# Supplementary Note: Sequence Changes in an Antibody Fv Against a Restriction Endonuclease Subunit S

The target is restriction endonuclease subunit S from Lactobacillales, possibly a single domain of it.

Target sequence: MNSSVSSYYEKSGKMAHKIDVPHDDLPANWKWSRLSQLGILIRGSGIKKNETTAEGIGCVRYGELYTTYDYFFTSTKSFTTRKVAEKSKEIATSDILMTLTGENKEDIGKATVYLGEEKIVMGGDLTKLTGHNMNPVFLSLLLNSPQIISQKSSVATGNIIVHISNDKLGKMLVPVPPLPEQAKIVTQVEGLNLQISQLPE

Starting Fv, each chain numbered sequentially as shown: VH: DVQLQQSGAELVRPGASVKLSCKASGYSIIVYFMHWVKQTPVHGLEWIGAINIYSGKTAYSQKFKGKATKTADKSSSTAYMELRSLTSEDSAVYYCTISFGWYQPLLYWGQGTLVTVSS VL: DIVMTQSPKSMSMSVGERVTLSCKASENVGNKLSWYQQKPEQSPKLLIYGASNRNTGVPDRFTGSGSATDFTLTLSSVQAEDLADYYCGQNAKYPLTFGAGTKLELK

The predicted pose of the binder on its target:
Amino acid sequence: MNSSVSSYYEKSGKMAHKIDVPHDDLPANWKWSRLSQLGILIRGSGIKKNETTAEGIGCVRYGELYTTYDYFFTSTKSFTTRKVAEKSKEIATSDILMTLTGENKEDIGKATVYLGEEKIVMGGDLTKLTGHNMNPVFLSLLLNSPQIISQKSSVATGNIIVHISNDKLGKMLVPVPPLPEQAKIVTQVEGLNLQISQLPE
Amino acid sequence: DVQLQQSGAELVRPGASVKLSCKASGYSIIVYFMHWVKQTPVHGLEWIGAINIYSGKTAYSQKFKGKATKTADKSSSTAYMELRSLTSEDSAVYYCTISFGWYQPLLYWGQGTLVTVSS
Amino acid sequence: DIVMTQSPKSMSMSVGERVTLSCKASENVGNKLSWYQQKPEQSPKLLIYGASNRNTGVPDRFTGSGSATDFTLTLSSVQAEDLADYYCGQNAKYPLTFGAGTKLELK
């Protein structure tokens, strides 16, 4: 059985982050699954810009997934007060975050994974996929793959402000390899990222 | 092709300490957790604790706090567990095993290290 | 701590028979349930994770099912190489806990 990490990687900046997923025929022991079967999608609660602080409890606001974090992060750019955090949803290590709001259909539902260990909280217009049994880096890469981006774009709504719901995200069909294959794919992507960062521009 | 290589069997006296090692190869260091599991005929499989190799953060079973200390050397991808104040009840096979996150399956297992505590 | 209860404790079989092993959790563990196989003088090997997902290389005669508190491992047609101890383990809450095991023996 072959890994389906296809050879196509986009050279943009210092990070390669594309993976190709199988189209119709899955390798042995791979399964199609709905995202809602892999874990639990929980929507965040609003954290307004004026509720952020220079220090305190780390928090993630949805715009930061577009501007600040790539496919993973270990610490937050934004912080909030304890009082605001108590009304917000917690993000655990290995939780996958996706945006529910954006400005175009090409990047709606952008995914990243929290790999830090500190207690942090999430703002509104975000969802988390928690309680999954997947390699968390693989899942983040998978959810940003072209096939999955196409599924998100096809069901997103709105003109000037684009939205996607937990229900629509949960219905997405994703290919799930066995855990060893997930780890192999991550290792290959990390190796390519190192090689790309060493290329002259 | 992840492999876990554990240190060799130990024969030790009561009251002594022992330090077990587990070296991992064949995968990315960013996301993995080394767990330690004790096996005896009487109690079966017992989880001792885990360490995030990258961050150094640990979790322990309450039963093993004070008995076991976990450390890691991420440059060599090696996890260590020191057992102290050994008694005959510490005689067991000790496994290291890997998961890719807190609260995730134990995917790869080492070959086990037999510890025998005898006077 | 979540107590994992396995039954039966042991079972004697003929090759080709269908086998069902039971594992019950004292609290809801969702689908955070794994099955491990241990042959004599070997380390445990992960067979099933997430209640129903087969690990790489696990034959399709092994099927995991169940959720919440009640789980089963079914072997549709036992082979000689399947004779081993089988453990369930939960990974929903720390400490991680395991059942006492079920021994499969040849009749």
């Amino acid at each position: 059985m072959n890994s389906s990490v296809s050879s196509y990687y986009e050279k943009s900046g210092k990070m390669a982050h594309k993976i190709d997923v199988p189209h119709d025929d899955l390798p042995a022991n791979w399964k199609w699954s709905r995202l809602s079967q892999l874990g639990i999608l929980i929507r965040g609660s609003g954290i307004k810009k004026n509720e952020t602080t220079a220090e305190g409890i780390g928090c993630v606001r949805y715009g930061e997934l577009y501007t600040t974090y790539d496919y993973f992060f270990t610490s937050t750019k934004s912080f909030t007060t304890r009082k605001v955090a108590e009304k917000s949803k917690e993000i655990a290590t290995s939780d996958i975050l996706m945006t529910l709001t954006g400005e175009n259909k090409e990047d709606i539902g952008k995914a990243t994974v929290y790999l830090g260990e500190e207690k942090i909280v999430m703002g509104g217009d975000l969802t988390k996929l928690t309680g999954h049994n997947m390699n968390p880096v693989f899942l983040s890469l998978l959810l940003n793959s072209p096939q999955i981006i196409s599924q998100k774009s096809s069901v997103a709504t709105g003109n000037i402000i684009v939205h996607i719901s937990n229900d629509k995200l949960g219905k997405m069909l994703v290919p799930v390899p066995p855990l060893p294959e997930q780890a192999k794919i991550v290792t290959q992507v990390e190796g390519l990222n190192l090689q790309i960062s060493q290329l002259p521009e | 092709d992840v492999q876990l290589q554990q240190s060799g069997a130990e024969l030790v006296r009561p009251g002594a300490s022992v330090k077990l090692s587990c070296k991992a190869s064949g995968y990315s260091i960013i996301v993995y957790f080394m767990h330690w599991v004790k096996q005896t005929p009487v109690h079966g499989l017992e989880w001792i604790g885990a360490i995030n190799i990258y961050s150094g953060k640990t979790a322990y079973s309450q039963k093993f706090k004070g008995k076991a200390t976990k450390t890691a050397d991420k440059s060599s991808s090696t996890a260590y567990m020191e057992l102290r104040s050994l008694t005959s009840e510490d005689s067991a096979v000790y496994y290291c095993t890997i998961s890719f996150g807190w609260y995730q399956p134990l995917l790869y297992w080492g070959q086990g290290t037999l510890v025998t505590v005898s006077s | 701590d979540i107590v994992m209860t396995q039954s039966p404790k042991s079972m004697s079989m003929s090759v080709g028979e269908r086998v069902t092993l039971s594992c019950k959790a004292s609290e809801n563990v969702g689908n955070k349930l794994s099955w491990y196989q241990q042959k004599p003088e070997q380390s445990p090997k992960l067979l099933i994770y997430g209640a129903s997902n087969r690990n790489t290389g696990v034959p399709d005669r092994f099927t995991g099912s169940g959720s919440a508190t009640d789980f089963t491992l079914t072997l549709s047609s036992v082979q000689a190489e399947d004779l081993a101890d089988y453990y369930c383990g939960q990974n929903a809450k720390y400490p991680l806990t395991f059942g006492a095991g079920t021994k499969l023996e040849l009749k």

All structures and binding outcomes described here are computed, and none has been measured.

## CDR-H2 and CDR-H1 of VH

The first mutant carries VH Y54R, in CDR-H2. In the starting design, Tyr54 has no steady contact with the target. The replacement is a predicted gain for binding, of plain size, and the mutant becomes the parent. Arg54 comes only lightly against target Phe72 and Thr74, while VL Asn53 loses its hydrogen bond to target Lys31. These contacts are too slight to explain the gain.

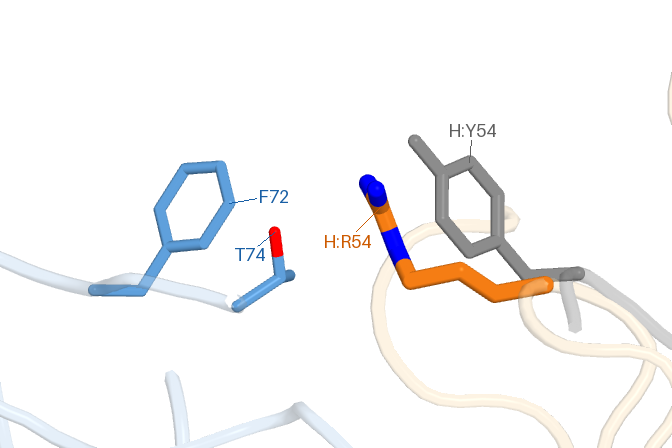
Close-up of VH Y54R, with the old side chain in gray, the new one in orange, and target residues Phe72 and Thr74 in blue. Only one of the repeated predictions is pictured each time, with dashes for its possible hydrogen bonds; the text goes by what most predictions agree on, which may be fewer bonds.

The next mutant carries VH F33W, in CDR-H1. In the parent, Phe33 lightly touches target Thr93 and Glu117. Predicted affinity of the binder for the target following F33W, with the parent as reference, decreases by a large margin, and the parent is kept. The model does not place Trp33 with confidence, so there are no new contacts to read. One inference is size: tryptophan is bulkier than phenylalanine and may not fit in the same space.

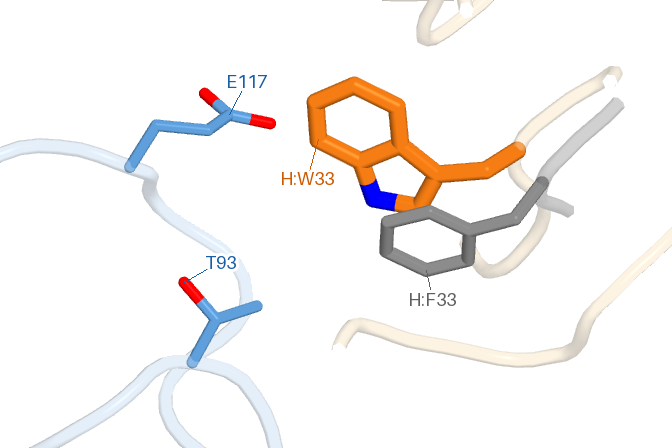
Close-up of VH F33W, with target residues Thr93 and Glu117.

## CDR-H3 with CDR-L2

Two replacements are made together here: VH L107F in CDR-H3 plus VL T56I in CDR-L2. In the parent, VH Leu107 packs against target Leu179 and Pro180, and VL Thr56 also rests on Pro180. Swapped into the parent, the L107F + T56I change is predicted to impair binding to the target severely, and the parent stands. Neither new side chain is placed with confidence. Both are larger than the residues they replace, so crowding around Pro180 is a possible cause, but the pair cannot show which replacement is responsible.

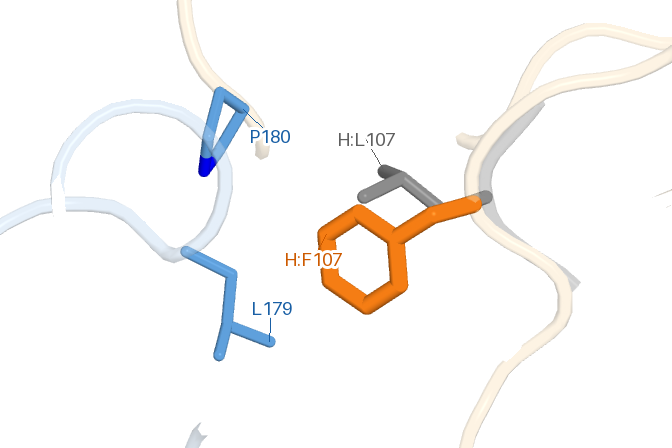
Close-up of VH L107F, with target residues Leu179 and Pro180.

## CDR-H2 with CDR-L1

This mutant combines VH N52D in CDR-H2 with VL N31L in CDR-L1. In the parent, VH Asn52 hydrogen-bonds to target Glu117, and VL Asn31 lies lightly against target Asn133. The predicted binding outcome for N52D + N31L, with the parent as the point of comparison, is a large loss, and the parent does not change. Asp52 now sits close to Glu117, and both are negatively charged. VL Leu31 makes a hydrogen bond to Asn133 through its own backbone. Elsewhere in VH, Ile30 loses its packing on target Phe72, Val31 on Val137, and Trp102 on Glu117. Charge repulsion at Glu117 is a reasonable inference, though the contribution of N31L is not isolated.

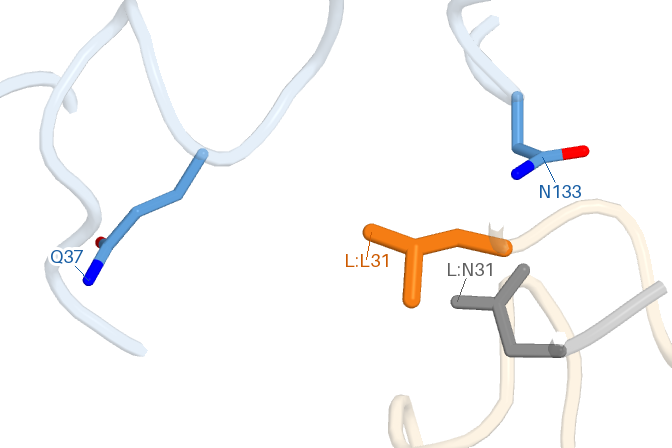
Close-up of VL N31L, with target residues Gln37 and Asn133.

## CDR-H1 and the neighboring CDR-H2 residues

VH V31I is a replacement in CDR-H1. Val31 of the parent packs on target Leu115, Pro136 and Val137. The replacement is predicted to be binding-neutral, and Val31 is retained. Ile31 still packs on Leu115 and Pro136 but no longer on Val137, while VL Asn53 gains a hydrogen bond to target Lys31. Both side chains are aliphatic and similar in size, which probably explains why so little changes.

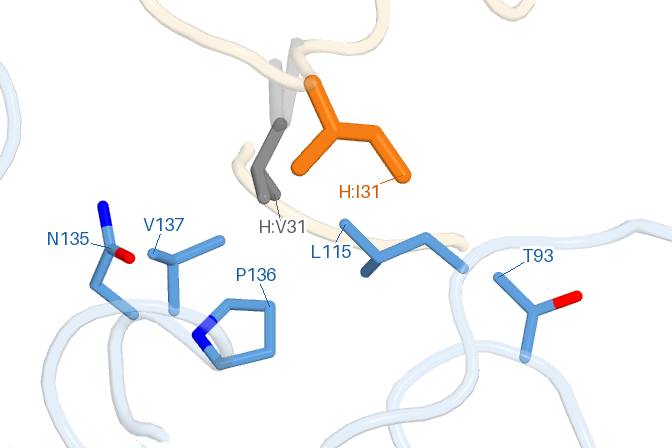
Close-up of VH V31I, with target residues Thr93, Leu115, Asn135, Pro136 and Val137.

At the nearby position 28, the replacement is VH S28H. In the parent, Ser28 hydrogen-bonds to target Glu190. Predicted affinity of the binder for the target following S28H, with the parent as reference, is maintained, and Ser28 stays. His28 has only light contact with Thr187 and Glu190. Two hydrogen bonds appear elsewhere, from VH Arg54 to the backbone of target Leu115 and from VL Asn53 to target Lys31. They may offset the one that is lost.

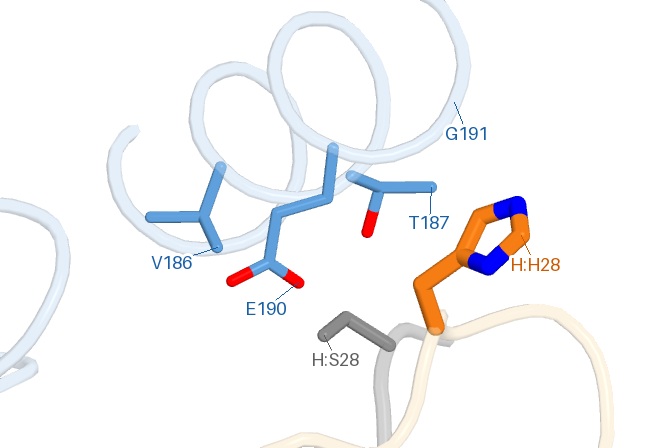
Close-up of VH S28H, with target residues Val186, Thr187, Glu190 and Gly191.

The following mutant carries VH S55D, in CDR-H2. Ser55 of the parent lies lightly against target Glu117. Swapped into the parent, the S55D change is predicted to impair binding to the target severely, and the parent is unchanged. Asp55 has no confident placement in the model. The likely reason is charge, since the replacement brings a negative side chain to a position beside the negative Glu117.

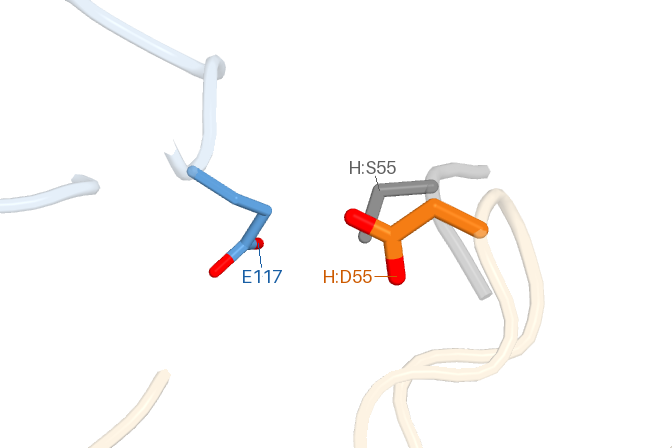
Close-up of VH S55D, with target residue Glu117.

Position 28 is then changed again, this time by VH S28V. The residue replaced is the same Ser28, with its hydrogen bond to target Glu190. The predicted binding outcome for S28V, with the parent as the point of comparison, is a wash, and the serine remains. Val28 only grazes Thr187. VH Val31 loses its packing on target Pro136 and Val137, while VL Asn53 gains a hydrogen bond to Lys31. Since valine cannot form a side-chain hydrogen bond, the one from Ser28 to Glu190 seems to carry little weight.

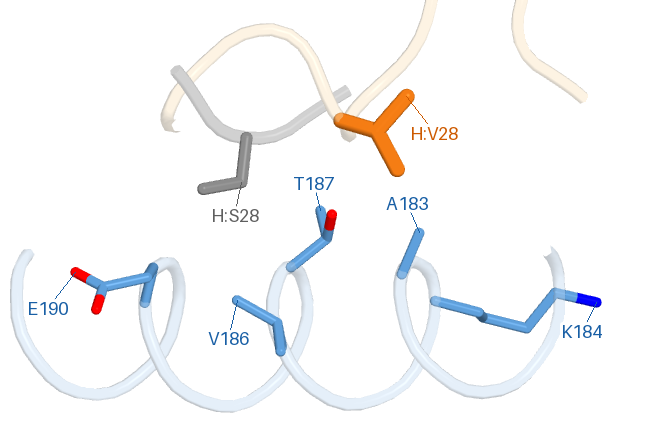
Close-up of VH S28V, with target residues Ala183, Lys184, Val186, Thr187 and Glu190.

## CDR-L2, facing the Lys31 strand

VL N53Y is a replacement in CDR-L2. In the parent, Asn53 has no steady contact with the target. The replacement is a large predicted gain for binding, and the mutant becomes the new parent. Tyr53 packs on target Lys31, Ser33, Leu38 and Val176 and hydrogen-bonds to Ser33. Other contacts shift too: VH Lys57 forms a salt bridge with target Glu117, VL Asn31 hydrogen-bonds to the backbone of Gln37, and VL Tyr49 hydrogen-bonds to the backbone of Pro177, while VL Lys32 no longer packs on Asn133. The gain probably comes from a large aromatic side chain, with a polar hydroxyl, filling a place where asparagine made no steady contact.

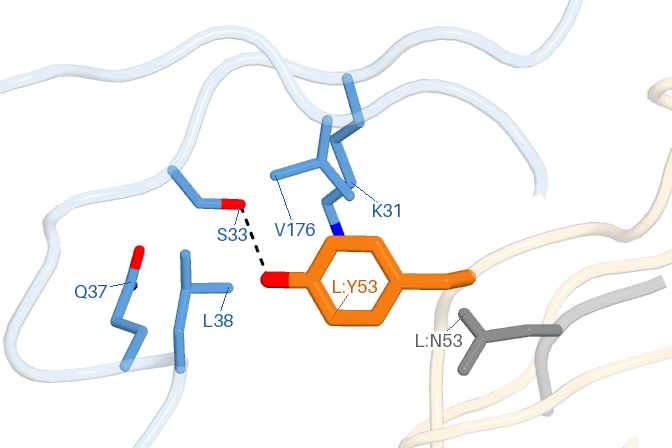
Close-up of VL N53Y, with target residues Lys31, Ser33, Gln37, Leu38 and Val176.

## CDR-H1 beside Thr187

VH Y27H changes a CDR-H1 residue. Tyr27 of the parent lightly touches target Thr187. Predicted affinity of the binder for the target following Y27H, with the parent as reference, is maintained, and Tyr27 is kept. His27 packs more closely on Thr187, yet this brings no predicted benefit. The contact may simply be too small a part of the interface to matter.

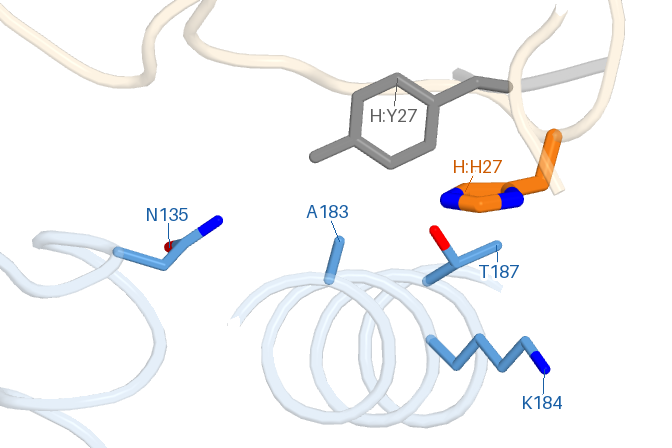
Close-up of VH Y27H, with target residues Asn135, Ala183, Lys184 and Thr187.

## CDR-L2 again, then CDR-H2

Two CDR-L2 replacements are combined in the next mutant, VL G50L plus VL Y53F. In the parent, Gly50 lightly touches target Asn133, while Tyr53 packs on Lys31, Ser33, Leu38 and Val176 and hydrogen-bonds to Ser33. Swapped into the parent, the G50L + Y53F change is predicted to impair binding to the target, by a plain margin, and the parent holds. Leu50 packs on Asn133, and Phe53 keeps only Lys31 and Val176. VL Lys32 packs on Gly131 but loses hydrogen bonds to Asn133 and to the backbone of His132, and VL Asn31 loses its own to Asn133. Phenylalanine lacks the tyrosine hydroxyl, which fits the lost bond to Ser33, but the two replacements cannot be separated.

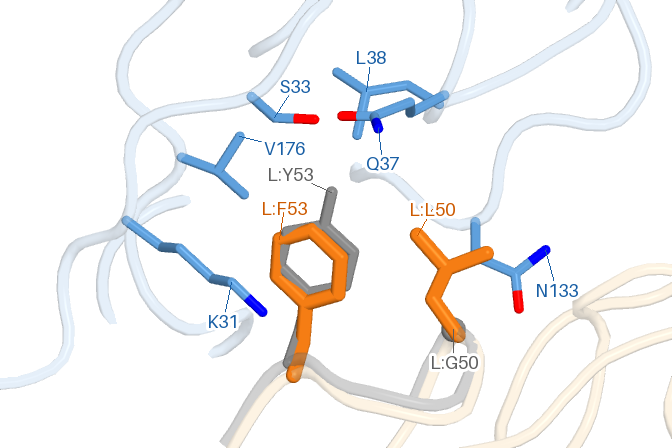
Close-up of VL G50L and Y53F, with target residues Lys31, Ser33, Gln37, Leu38, Asn133 and Val176.

VH R54W returns to the CDR-H2 position changed at the outset. In the parent, Arg54 hydrogen-bonds to the backbone of target Leu115. The predicted binding outcome for R54W, with the parent as the point of comparison, is a wash, and Arg54 remains. Trp54 has no steady contact with the target. The arginine's charge and hydrogen bond therefore do not appear essential here.

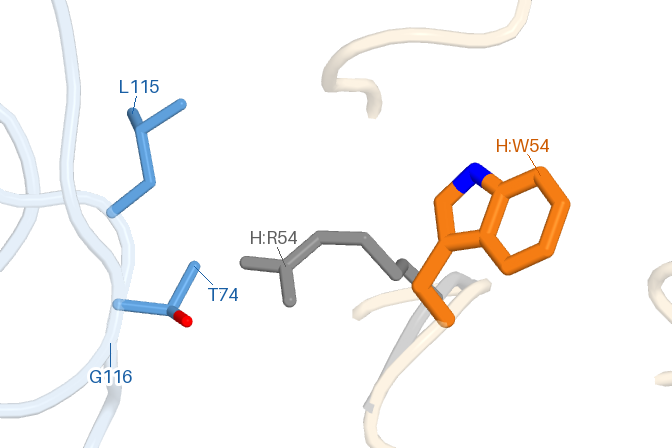
Close-up of VH R54W, with target residues Thr74, Leu115 and Gly116.

## The VL framework edge and CDR-L3

This mutant joins VL Y49W, in the framework beside CDR-L2, with VL N91S in CDR-L3. In the parent, Tyr49 packs on target Asn133 and Leu179 and hydrogen-bonds to Gln182 and to the backbone of Pro177. Asn91 hydrogen-bonds to Asn133. The pair is a predicted gain for binding, of plain size, and the mutant becomes the parent. Trp49 packs on Asn133, Met134, Val176 and Leu179, without the tyrosine's hydrogen bonds. Ser91 only brushes Asn133, and VL Tyr53 no longer packs on Ser33. Broader nonpolar contact by tryptophan may outweigh the lost hydrogen bonds, though the share due to N91S is unknown.

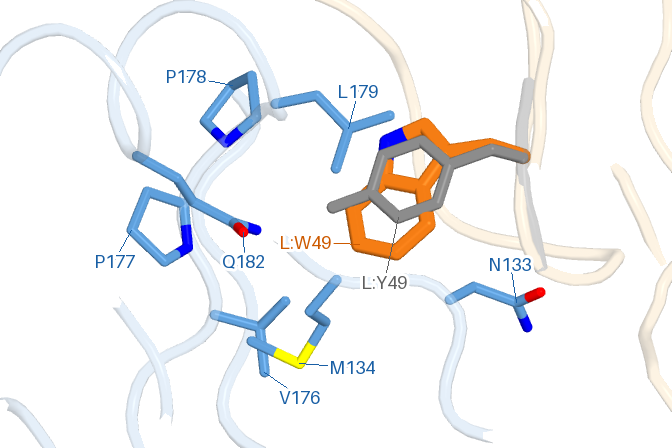
Close-up of VL Y49W, with target residues Asn133, Met134, Val176, Pro177, Pro178, Leu179 and Gln182.

## CDR-H3 near Asn133

VH Y103Q is a replacement in CDR-H3. Tyr103 of the parent has only a light contact with target Asn133. Predicted affinity of the binder for the target following Y103Q, with the parent as reference, is maintained, and Tyr103 stays. Gln103 touches Asn133 just as lightly, so it is unsurprising that losing the aromatic ring costs nothing.

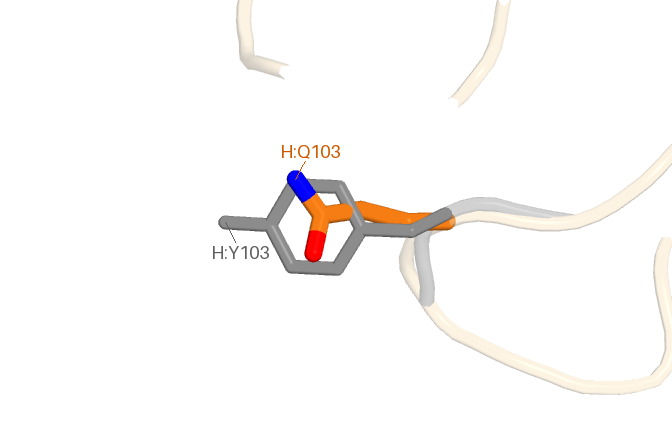
Close-up of VH Y103Q, with no target residue close enough to be drawn.

## The final design

The best design overall carries VH Y54R plus VL N53Y, Y49W and N91S, and is predicted to bind far better than the starting Fv.

Final Fv: VH: DVQLQQSGAELVRPGASVKLSCKASGYSIIVYFMHWVKQTPVHGLEWIGAINIRSGKTAYSQKFKGKATKTADKSSSTAYMELRSLTSEDSAVYYCTISFGWYQPLLYWGQGTLVTVSS VL: DIVMTQSPKSMSMSVGERVTLSCKASENVGNKLSWYQQKPEQSPKLLIWGASYRNTGVPDRFTGSGSATDFTLTLSSVQAEDLADYYCGQSAKYPLTFGAGTKLELK

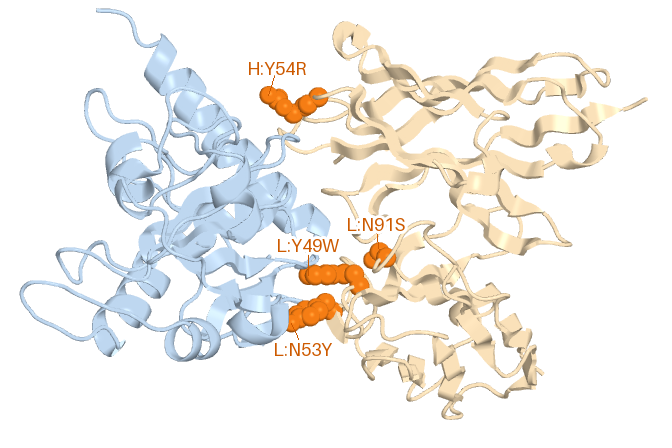
The whole final complex, with the target in pale blue, the binder in pale orange, and the side chains that differ from the start as orange spheres.

## What this target wants from a binder

The predictions favor an aromatic residue at VL 53, where tyrosine reaches target Lys31, Ser33 and Val176. Phenylalanine looks weaker there, but it was tried only alongside G50L. Tryptophan at VL 49, over Val176 and Leu179, is favored in combination with Ser91.

Around target Glu117, the predictions favor neutral or positive side chains. VH Lys57 forms a salt bridge with it, and VH Asn52 and Trp102 hydrogen-bond to it. Acidic residues are best avoided: S55D alone is predicted to be very damaging, and N52D points the same way, though it came with N31L.

Phenylalanine is favored over tryptophan at VH 33. VH Leu107 and VL Thr56 are best left alone as a pair, since replacing both is costly in the model and neither was tested singly. VH Phe100, Gln104 and Pro105 also make contacts in the final model, but no replacement tests them.

VH positions 27, 28, 31 and 103 tolerate the replacements tried and offer little predicted gain. At VH 54, arginine is favored over tyrosine, with tryptophan about equal to arginine, for reasons the contacts do not reveal.